User: The target is a DUF3892 domain-containing protein from Bacteria, and the binder is a nanobody, a single antibody domain. Here are the starting sequences.
Target: MTVRIYQVHMEGGEEHEHIAEVAWVNVADPNEKGTSSRSGMVQWLEEAPSHRAIVSDGMSSVEVGVVNATPKYLRTHADGKWTNNLLALPRY
Starting nanobody: QVKLQQSGGGLVQPGGSLRLSCAASESISGIVSRGWYRQAPGNQRELVATISSDGSTNYADSVKGRFTISRDNAKNTVYLQMNNLEPGDTAVYYCNLRQEKYSGLYRNYWGQGTQVTVSS

The predicted pose of the binder on its target:
């Protein structure tokens, strides 16, 4: 199952580790959408390799991964490098 | 498709009482919480009260002691009893259900909104 993250909620700062919640939609079913805390999304992504999250502008997408920190947090990556696409999303 | 149907709002004088209801059209598995939010013109939507699946409750400081959240699981319904109402309680009230459909992912369901007006 792949979800698209389309908004972020920031707490305590403006860096990746300050993403506290994300809004998601199922890419296979646009009527299936909701939210997740940072820890909930990390848990879901780590539960199965088939669980995937992306950021997309409709033409291209980048994959969301888990940064192995304390606590773990979310960041996009492409071509073996971390990227900043989550921070460019609309806030809620 | 699950729908949340709200009822029970209206116009009331200061010191009065109202009871809001929110009924789901069908039983939903994996509900982790039910709640009430409100939004006054020009303000962001704010939390009023929640009731978790284990029965524990949480209230905004501005409503503690005046508002009581409750539920009837057999009727798929959540209630908000609002006592000693004040003009500052004037807002559109929205019910919310949070479903943990996938581990760590929550789906949110929202009611249509109900106007509560407290005015002399």
């Amino acid at each position: 199952m792949t979800v698209r993250i389309y908004q972020v909620h920031m707490e305590g700062g403006e860096e990746h580790e300050h993403i506290a919640e994300v809004a998601w939609v199922n890419v296979a079913d646009p009527n299936e959408k909701g939210t997740s805390s940072r820890s909930g999304m990390v848990q879901w992504l780590e539960e199965a390799p088939s669980h995937r999250a992306i950021v997309s502008d409709g033409m291209s997408s980048v994959e969301v991964g888990v940064v192995n920190a304390t606590p773990k947090y979310l960041r996009t990556h492409a071509d073996g490098k971390w990227t900043n696409n989550l921070l460019a999303l609309p806030r809620y | 498709q699950v729908k949340l149907q709200q009822s029970g709002g209206g116009l009331v004088q200061p010191g009065g009482s109202l009871r809001l209801s929110c009924a789901a059209s069908e039983s939903i598995s994996g509900i982790v919480s039910r709640g009430w939010y409100r939004q006054a013109p020009g303000n962001q939507r704010e939390l009023v009260a929640t009731i978790s699946s284990d029965g524990s409750t949480n209230y905004a400081d501005s409503v503690k002691g005046r508002f009581t959240i409750s539920r009837d699981n057999a009727k798929n319904t959540v209630y908000l009893q609002m006592n000693n109402l004040e003009p500052g309680d004037t807002a559109v009230y929205y019910c919310n259900l949070r479903q943990e459909k996938y581990s760590g992912l929550y789906r949110n369901y929202w009611g249509q909104g109900t106007q509560v007006t407290v005015s002399s």
Which part of the target is in play?

Reply: A strand running from Lys33 to Ser36, with Trp24 and Asn26 on strands beside it, a loop holding Asn31 and Glu32, and a helix carrying Met41, Gln43, Trp44 and Glu47. So greasy, polar and acidic patches sit side by side. Everything here, shapes and effects alike, is computed: likely, but not verified by experiment. Numbers simply count along each chain, not by an antibody scheme.

User: I'll start in CDR3, the nanobody's longest binding loop. Claim: the G104D, Y106F variant and the current lead, here the starting design, bind the target about equally. True or false?

Reply: False; the variant is predicted to bind worse. The starting design has no dependable placement on the target, and neither does this variant, so no contact explains the drop. G104D adds a charge and Y106F removes a hydroxyl, but their effects can't be separated. The starting design stays the lead.

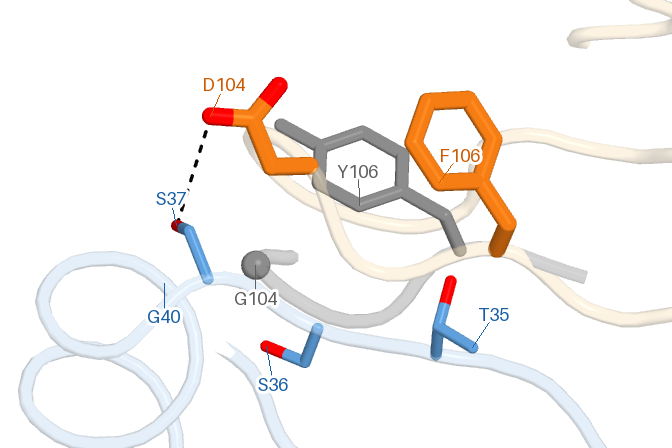
G104D and Y106F on the nanobody, old side chains gray and new ones orange, near target residues Thr35, Ser36, Ser37 and Gly40 in blue. Here and below, any dashes link polar atoms that lie close in one sampled model; the text follows the consensus of the predictions, so the two can differ.

User: Is the predicted binding lower or higher after S103A and R107K, both in CDR3?

Reply: Neither; it is essentially the same. R107K keeps a positive charge, and S103A trades a small polar side chain for a small nonpolar one. Such mild changes may explain the flat result, though again there is no reliable pose to check. The lead is unchanged.

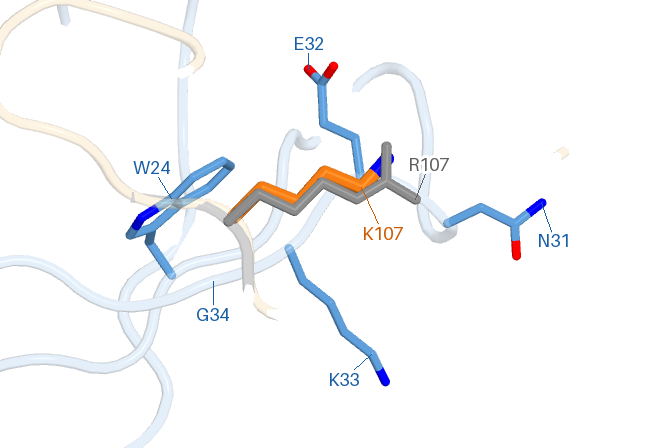
R107K on the nanobody, with target residues Trp24, Asn31, Glu32, Lys33 and Gly34.

User: Does the swap pair Y102P, R107H weaken binding?

Reply: Yes, it is predicted to. Pro102 loses the aromatic ring of Tyr102, and His107 carries a weaker positive charge than Arg107. Either could matter, but the pose is still unsettled and the pair can't be split. The starting design remains the lead.

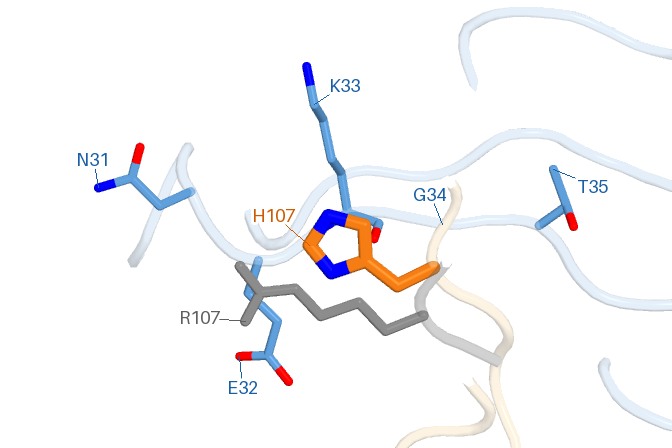
R107H on the nanobody, with target residues Asn31, Glu32, Lys33, Gly34 and Thr35.

User: In a hypothetical where the current lead acquires S103F and R107Y, which direction would binding move?

Reply: Downward, most likely, in the predictions. Both swaps put in bulky aromatic rings, and R107Y also gives up a positive charge. With no trustworthy contacts before or after, the reason stays open. The lead doesn't change.

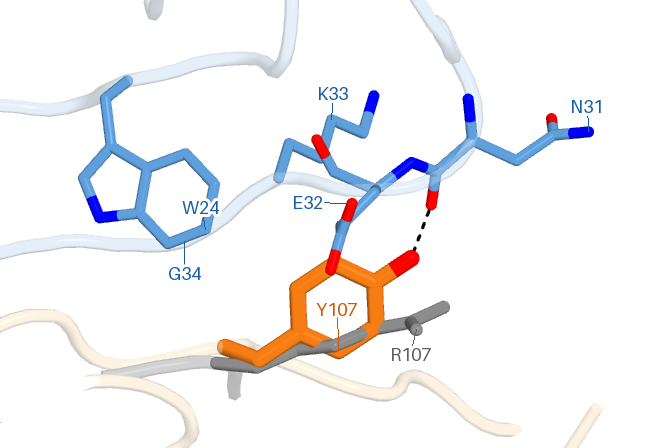
R107Y on the nanobody, with target residues Trp24, Asn31, Glu32, Lys33 and Gly34.

User: I'd like to know whether I31T, in the CDR1 loop, together with N108I, near the end of CDR3, improves the nanobody's affinity.

Reply: Yes, predicted affinity improves by a large margin, and a settled pose appears. Ile108 pairs backbone to backbone with the target's Lys33 and lies against Gly34 and Thr35, where a nonpolar side chain plausibly fits better than Asn. Thr31 has no steady contact with the target. Ile108 therefore looks the likelier contributor, but the swaps came together, so that isn't proven. This variant becomes the current lead.

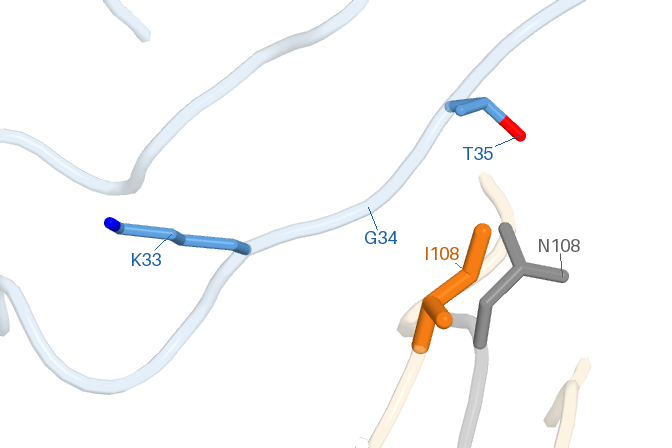
N108I on the nanobody, with target residues Lys33, Gly34 and Thr35.

User: Claim: the Y106D variant and this new lead bind the target about equally. True or false?

Reply: False; the variant is predicted to bind far worse. In the lead, Tyr106 pairs with the target's Thr35 through the backbone, and Asp106 still does. What disappears is the contact between the nanobody's Lys101 and the target's Glu32. Asp adds negative charge to a site that already has an acidic Glu32, which may hurt, but the contacts don't fully account for so large a fall. The lead stands.

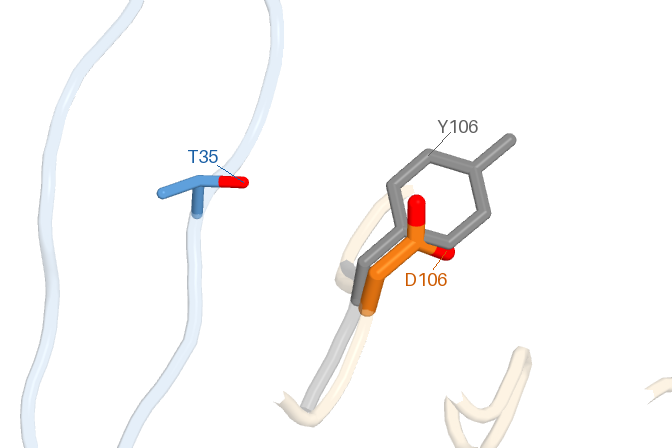
Y106D on the nanobody, with target residue Thr35.

User: Same position, different swap: is predicted binding lower or higher after Y106Q plus I108D?

Reply: Neither; it is essentially the same. Gln106 keeps the backbone pairing with Thr35 and gains a backbone hydrogen bond to Trp24. Asp108 keeps the backbone pairing with Lys33 and still touches Gly34, but loses Thr35, and Lys101 again loses its contact with Glu32. Gains and losses may cancel, though this pair can't show which swap does what. The lead is kept.

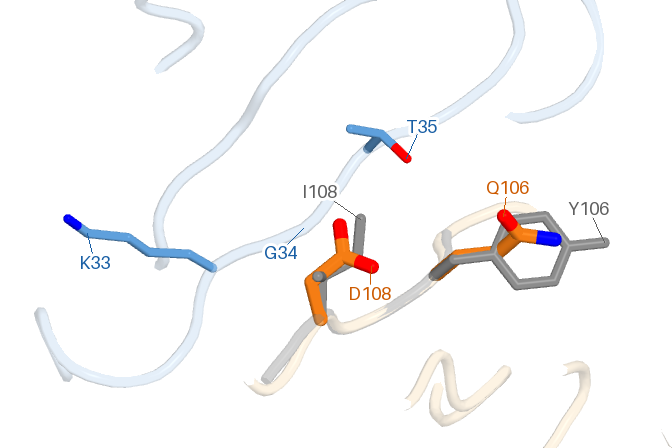
Y106Q and I108D on the nanobody, with target residues Lys33, Gly34 and Thr35.

User: Does L105I with R107N weaken binding?

Reply: Yes, by a large predicted margin. In the lead, Leu105 nestles among the target's Trp24, Met41 and Trp44, while Arg107 lies along Glu32 and forms a salt bridge with it. The variant has no reliable pose, so neither set of contacts can be counted on. Asn107 can't replace the lost charge, but L105I may contribute too. The lead holds.

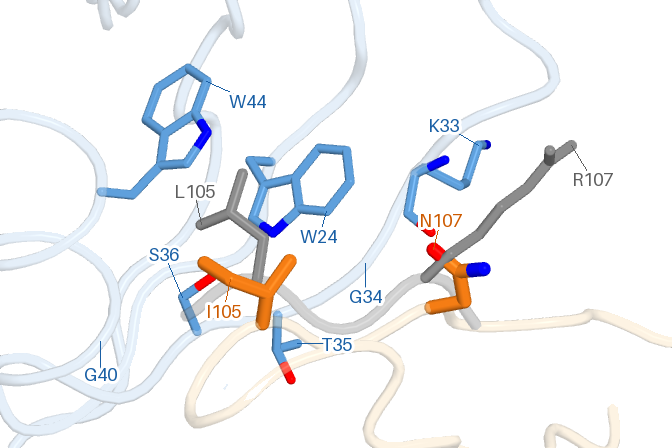
L105I and R107N on the nanobody, with target residues Trp24, Lys33, Gly34, Thr35, Ser36, Gly40 and Trp44.

User: In a hypothetical where the current lead acquires Y102T alone, which direction would binding move?

Reply: Steeply downward, most likely, by prediction. Tyr102 lies against the target's Met1, Trp24 and Glu32, and also hydrogen-bonds to Glu32. Thr102 is smaller and has no aromatic ring, so it probably can't cover the same surface, and the confident placement is lost. Because this is a single swap, the effect belongs to position 102. The lead stays.

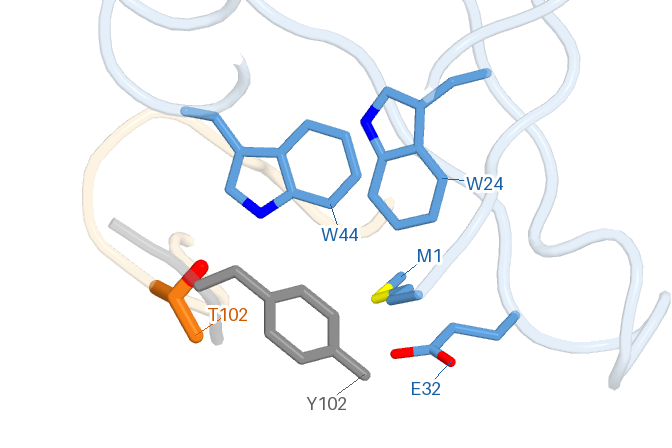
Y102T on the nanobody, with target residues Met1, Trp24, Glu32 and Trp44.

User: Would S103Y and Y106S together improve the nanobody's affinity?

Reply: No, predicted affinity drops sharply. Ser103 hydrogen-bonds to the target's Gln43 in the lead, and Tyr106 pairs with Thr35 through its backbone; the variant shows neither with confidence. The much larger Tyr103 may not fit where Ser103 did, but Y106S could share the blame. The lead is unchanged.

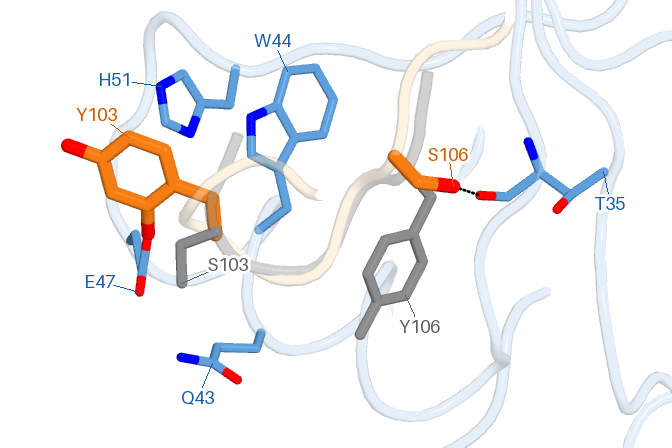
S103Y and Y106S on the nanobody, with target residues Thr35, Gln43, Trp44, Glu47 and His51.

User: Now Y106Q by itself. Claim: this variant and the current lead bind about equally. True or false?

Reply: False; the variant is predicted to bind better. The listed contact doesn't change: residue 106 pairs with the target's Thr35 through the backbone before and after. The gain therefore isn't explained by contacts. Since Y106Q with I108D came out level, Asp108 probably costs something that Gln106 makes up. The Y106Q variant becomes the lead.

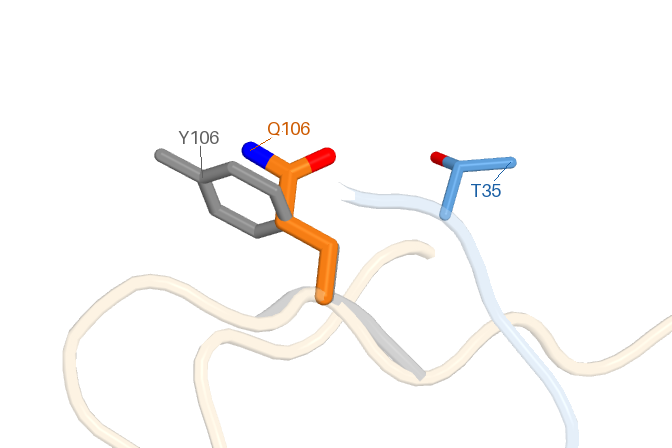
Y106Q on the nanobody, with target residue Thr35.

User: Is predicted binding lower or higher after I108L?

Reply: Neither; it is essentially the same. Leu108 keeps the backbone pairing with Lys33 and the contact with Gly34, though it no longer touches Thr35. Both side chains are nonpolar and similar in size, which probably explains the tolerance. Ile108 stays in the lead.

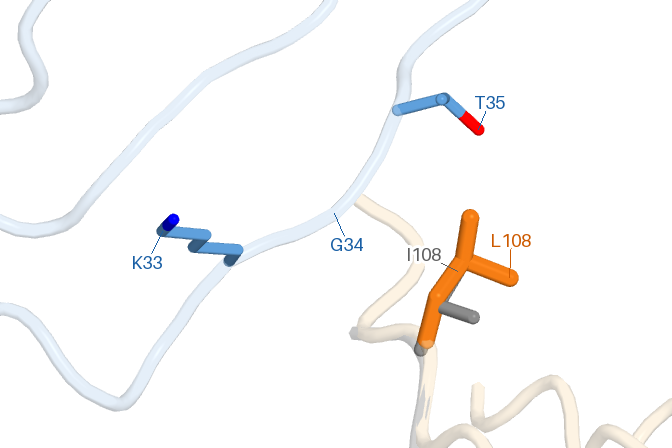
I108L on the nanobody, with target residues Lys33, Gly34 and Thr35.

User: Does S103E with G104Q weaken binding?

Reply: Yes, by a large predicted margin. The lead has Ser103 hydrogen-bonded to Gln43 and Gly104's backbone hydrogen-bonded to Ser36; the variant has no dependable pose. Glu103 would bring negative charge near the target's Glu47, a plausible penalty, while Gln104 adds bulk where there was none. The two can't be separated. The lead remains.

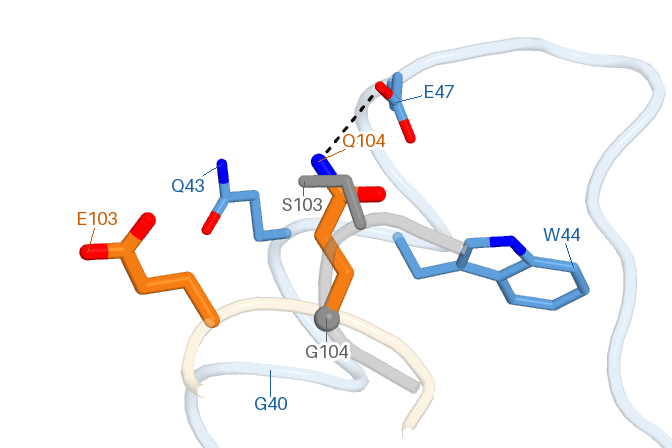
S103E and G104Q on the nanobody, with target residues Gly40, Gln43, Trp44 and Glu47.

User: In a hypothetical where the current lead acquires Y102R and Q106R, which direction would binding move?

Reply: Far downward, most likely, in the predictions. Arg106 does gain a salt bridge with the target's Glu21 and a hydrogen bond to Thr35, keeping the backbone pairing there. But Arg102 gives up Tyr102's contacts with Met1, Trp24 and Glu32 for a backbone hydrogen bond to Ser37. Lys101's salt bridge with Glu32 and Ser103's bond to Gln43 also go, and Arg107 shifts from Glu32 to Trp24. New charge pairs apparently don't repay losing the aromatic contact. The lead stays put.

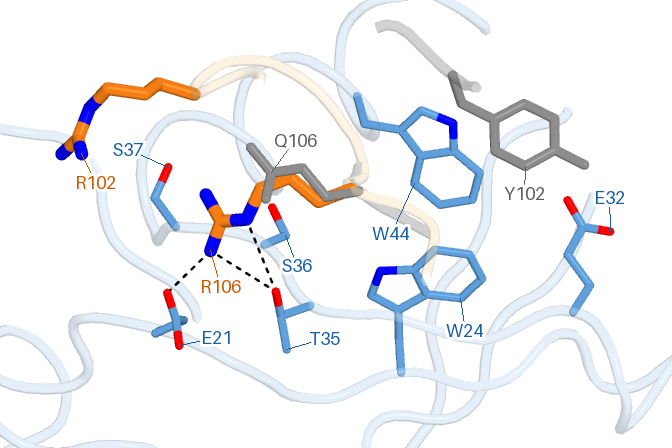
Y102R and Q106R on the nanobody, with target residues Glu21, Trp24, Glu32, Thr35, Ser36, Ser37 and Trp44.

User: Would I28V, in CDR1, with R107V improve the nanobody's affinity?

Reply: Yes, predicted affinity improves. Arg107 loses its salt bridge with Glu32 and its hydrogen bond to the backbone of Asn31. Val107 instead lies against Trp24 and Glu32, and a nonpolar side chain may suit the Trp24 surface. Residue 28 has no steady target contact either way, but the swaps came together, so the credit stays shared. This variant becomes the lead.

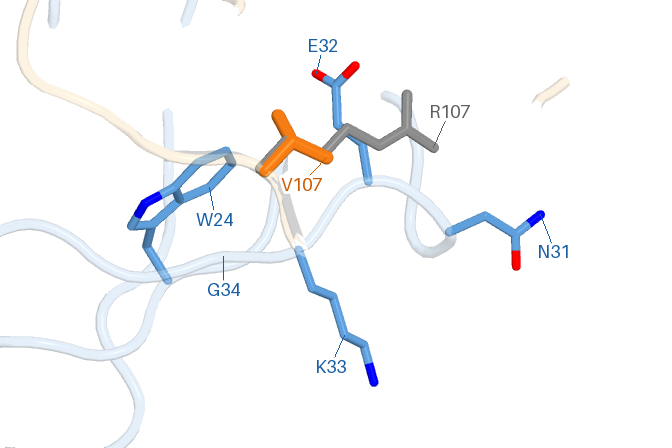
R107V on the nanobody, with target residues Trp24, Asn31, Glu32, Lys33 and Gly34.

User: Claim: the Y102A variant and this lead bind about equally. True or false?

Reply: False; the variant is predicted to bind far worse. Ala102 has neither the ring that covers Met1, Trp24 and Glu32 nor the hydroxyl of Tyr102, and the confident pose goes with them. The lead is kept.

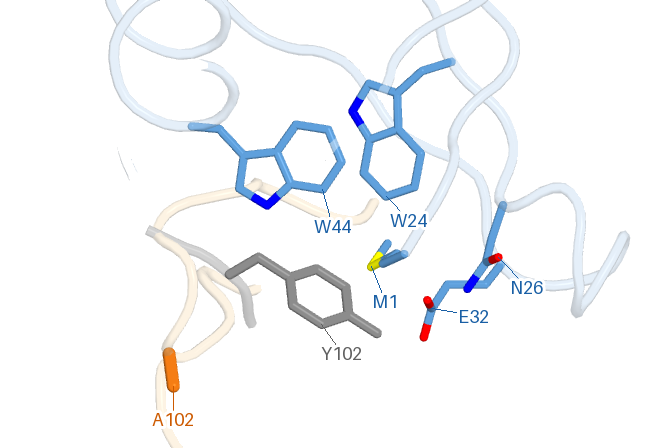
Y102A on the nanobody, laid onto the earlier design's pose, with target residues Met1, Trp24, Asn26, Glu32 and Trp44.

User: Where does that leave the design?

Reply: The overall best is the lead carrying I28V, I31T, Y106Q, R107V and N108I, predicted to bind far better than the start, with a confident interface.
Final nanobody: QVKLQQSGGGLVQPGGSLRLSCAASESVSGTVSRGWYRQAPGNQRELVATISSDGSTNYADSVKGRFTISRDNAKNTVYLQMNNLEPGDTAVYYCNLRQEKYSGLQVIYWGQGTQVTVSS

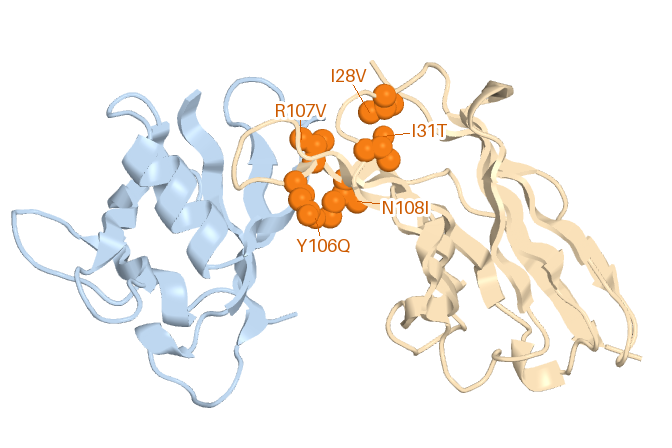
The whole final complex, target pale blue and nanobody pale orange, with side chains that differ from the start as orange spheres.

User: So what does this target want from a binder?

Reply: The predictions favor a CDR3 that runs along the Lys33 to Ser36 strand and reaches the neighboring helix.

Position 102 gives the clearest lesson: keep Tyr. Thr and Ala each fail badly alone, and Pro and Arg do poorly in pairs. Position 105 holds Leu among Trp24, Met41 and Trp44; a greasy side chain makes sense there, though its one swap came with another. Position 108 favors a nonpolar residue, with Ile and Leu about equal and Asp probably costly.

At 106, Gln beats Tyr, and Asp is best avoided; the backbone pairing with Thr35 persists through several swaps, so it can't be the whole story. At 107, Val appears in the best design, even without Arg's salt bridge, but its benefit isn't isolated. Lys101 still offers Glu32 a positive partner, and Arg98 hydrogen-bonds to Thr35.

Keep 103 and 104 small: Ser reaches Gln43, and Gly's backbone reaches Ser36. Larger or charged replacements there all do worse, though always alongside a second swap. Above all, avoid trading the aromatic contact at 102 for extra charge.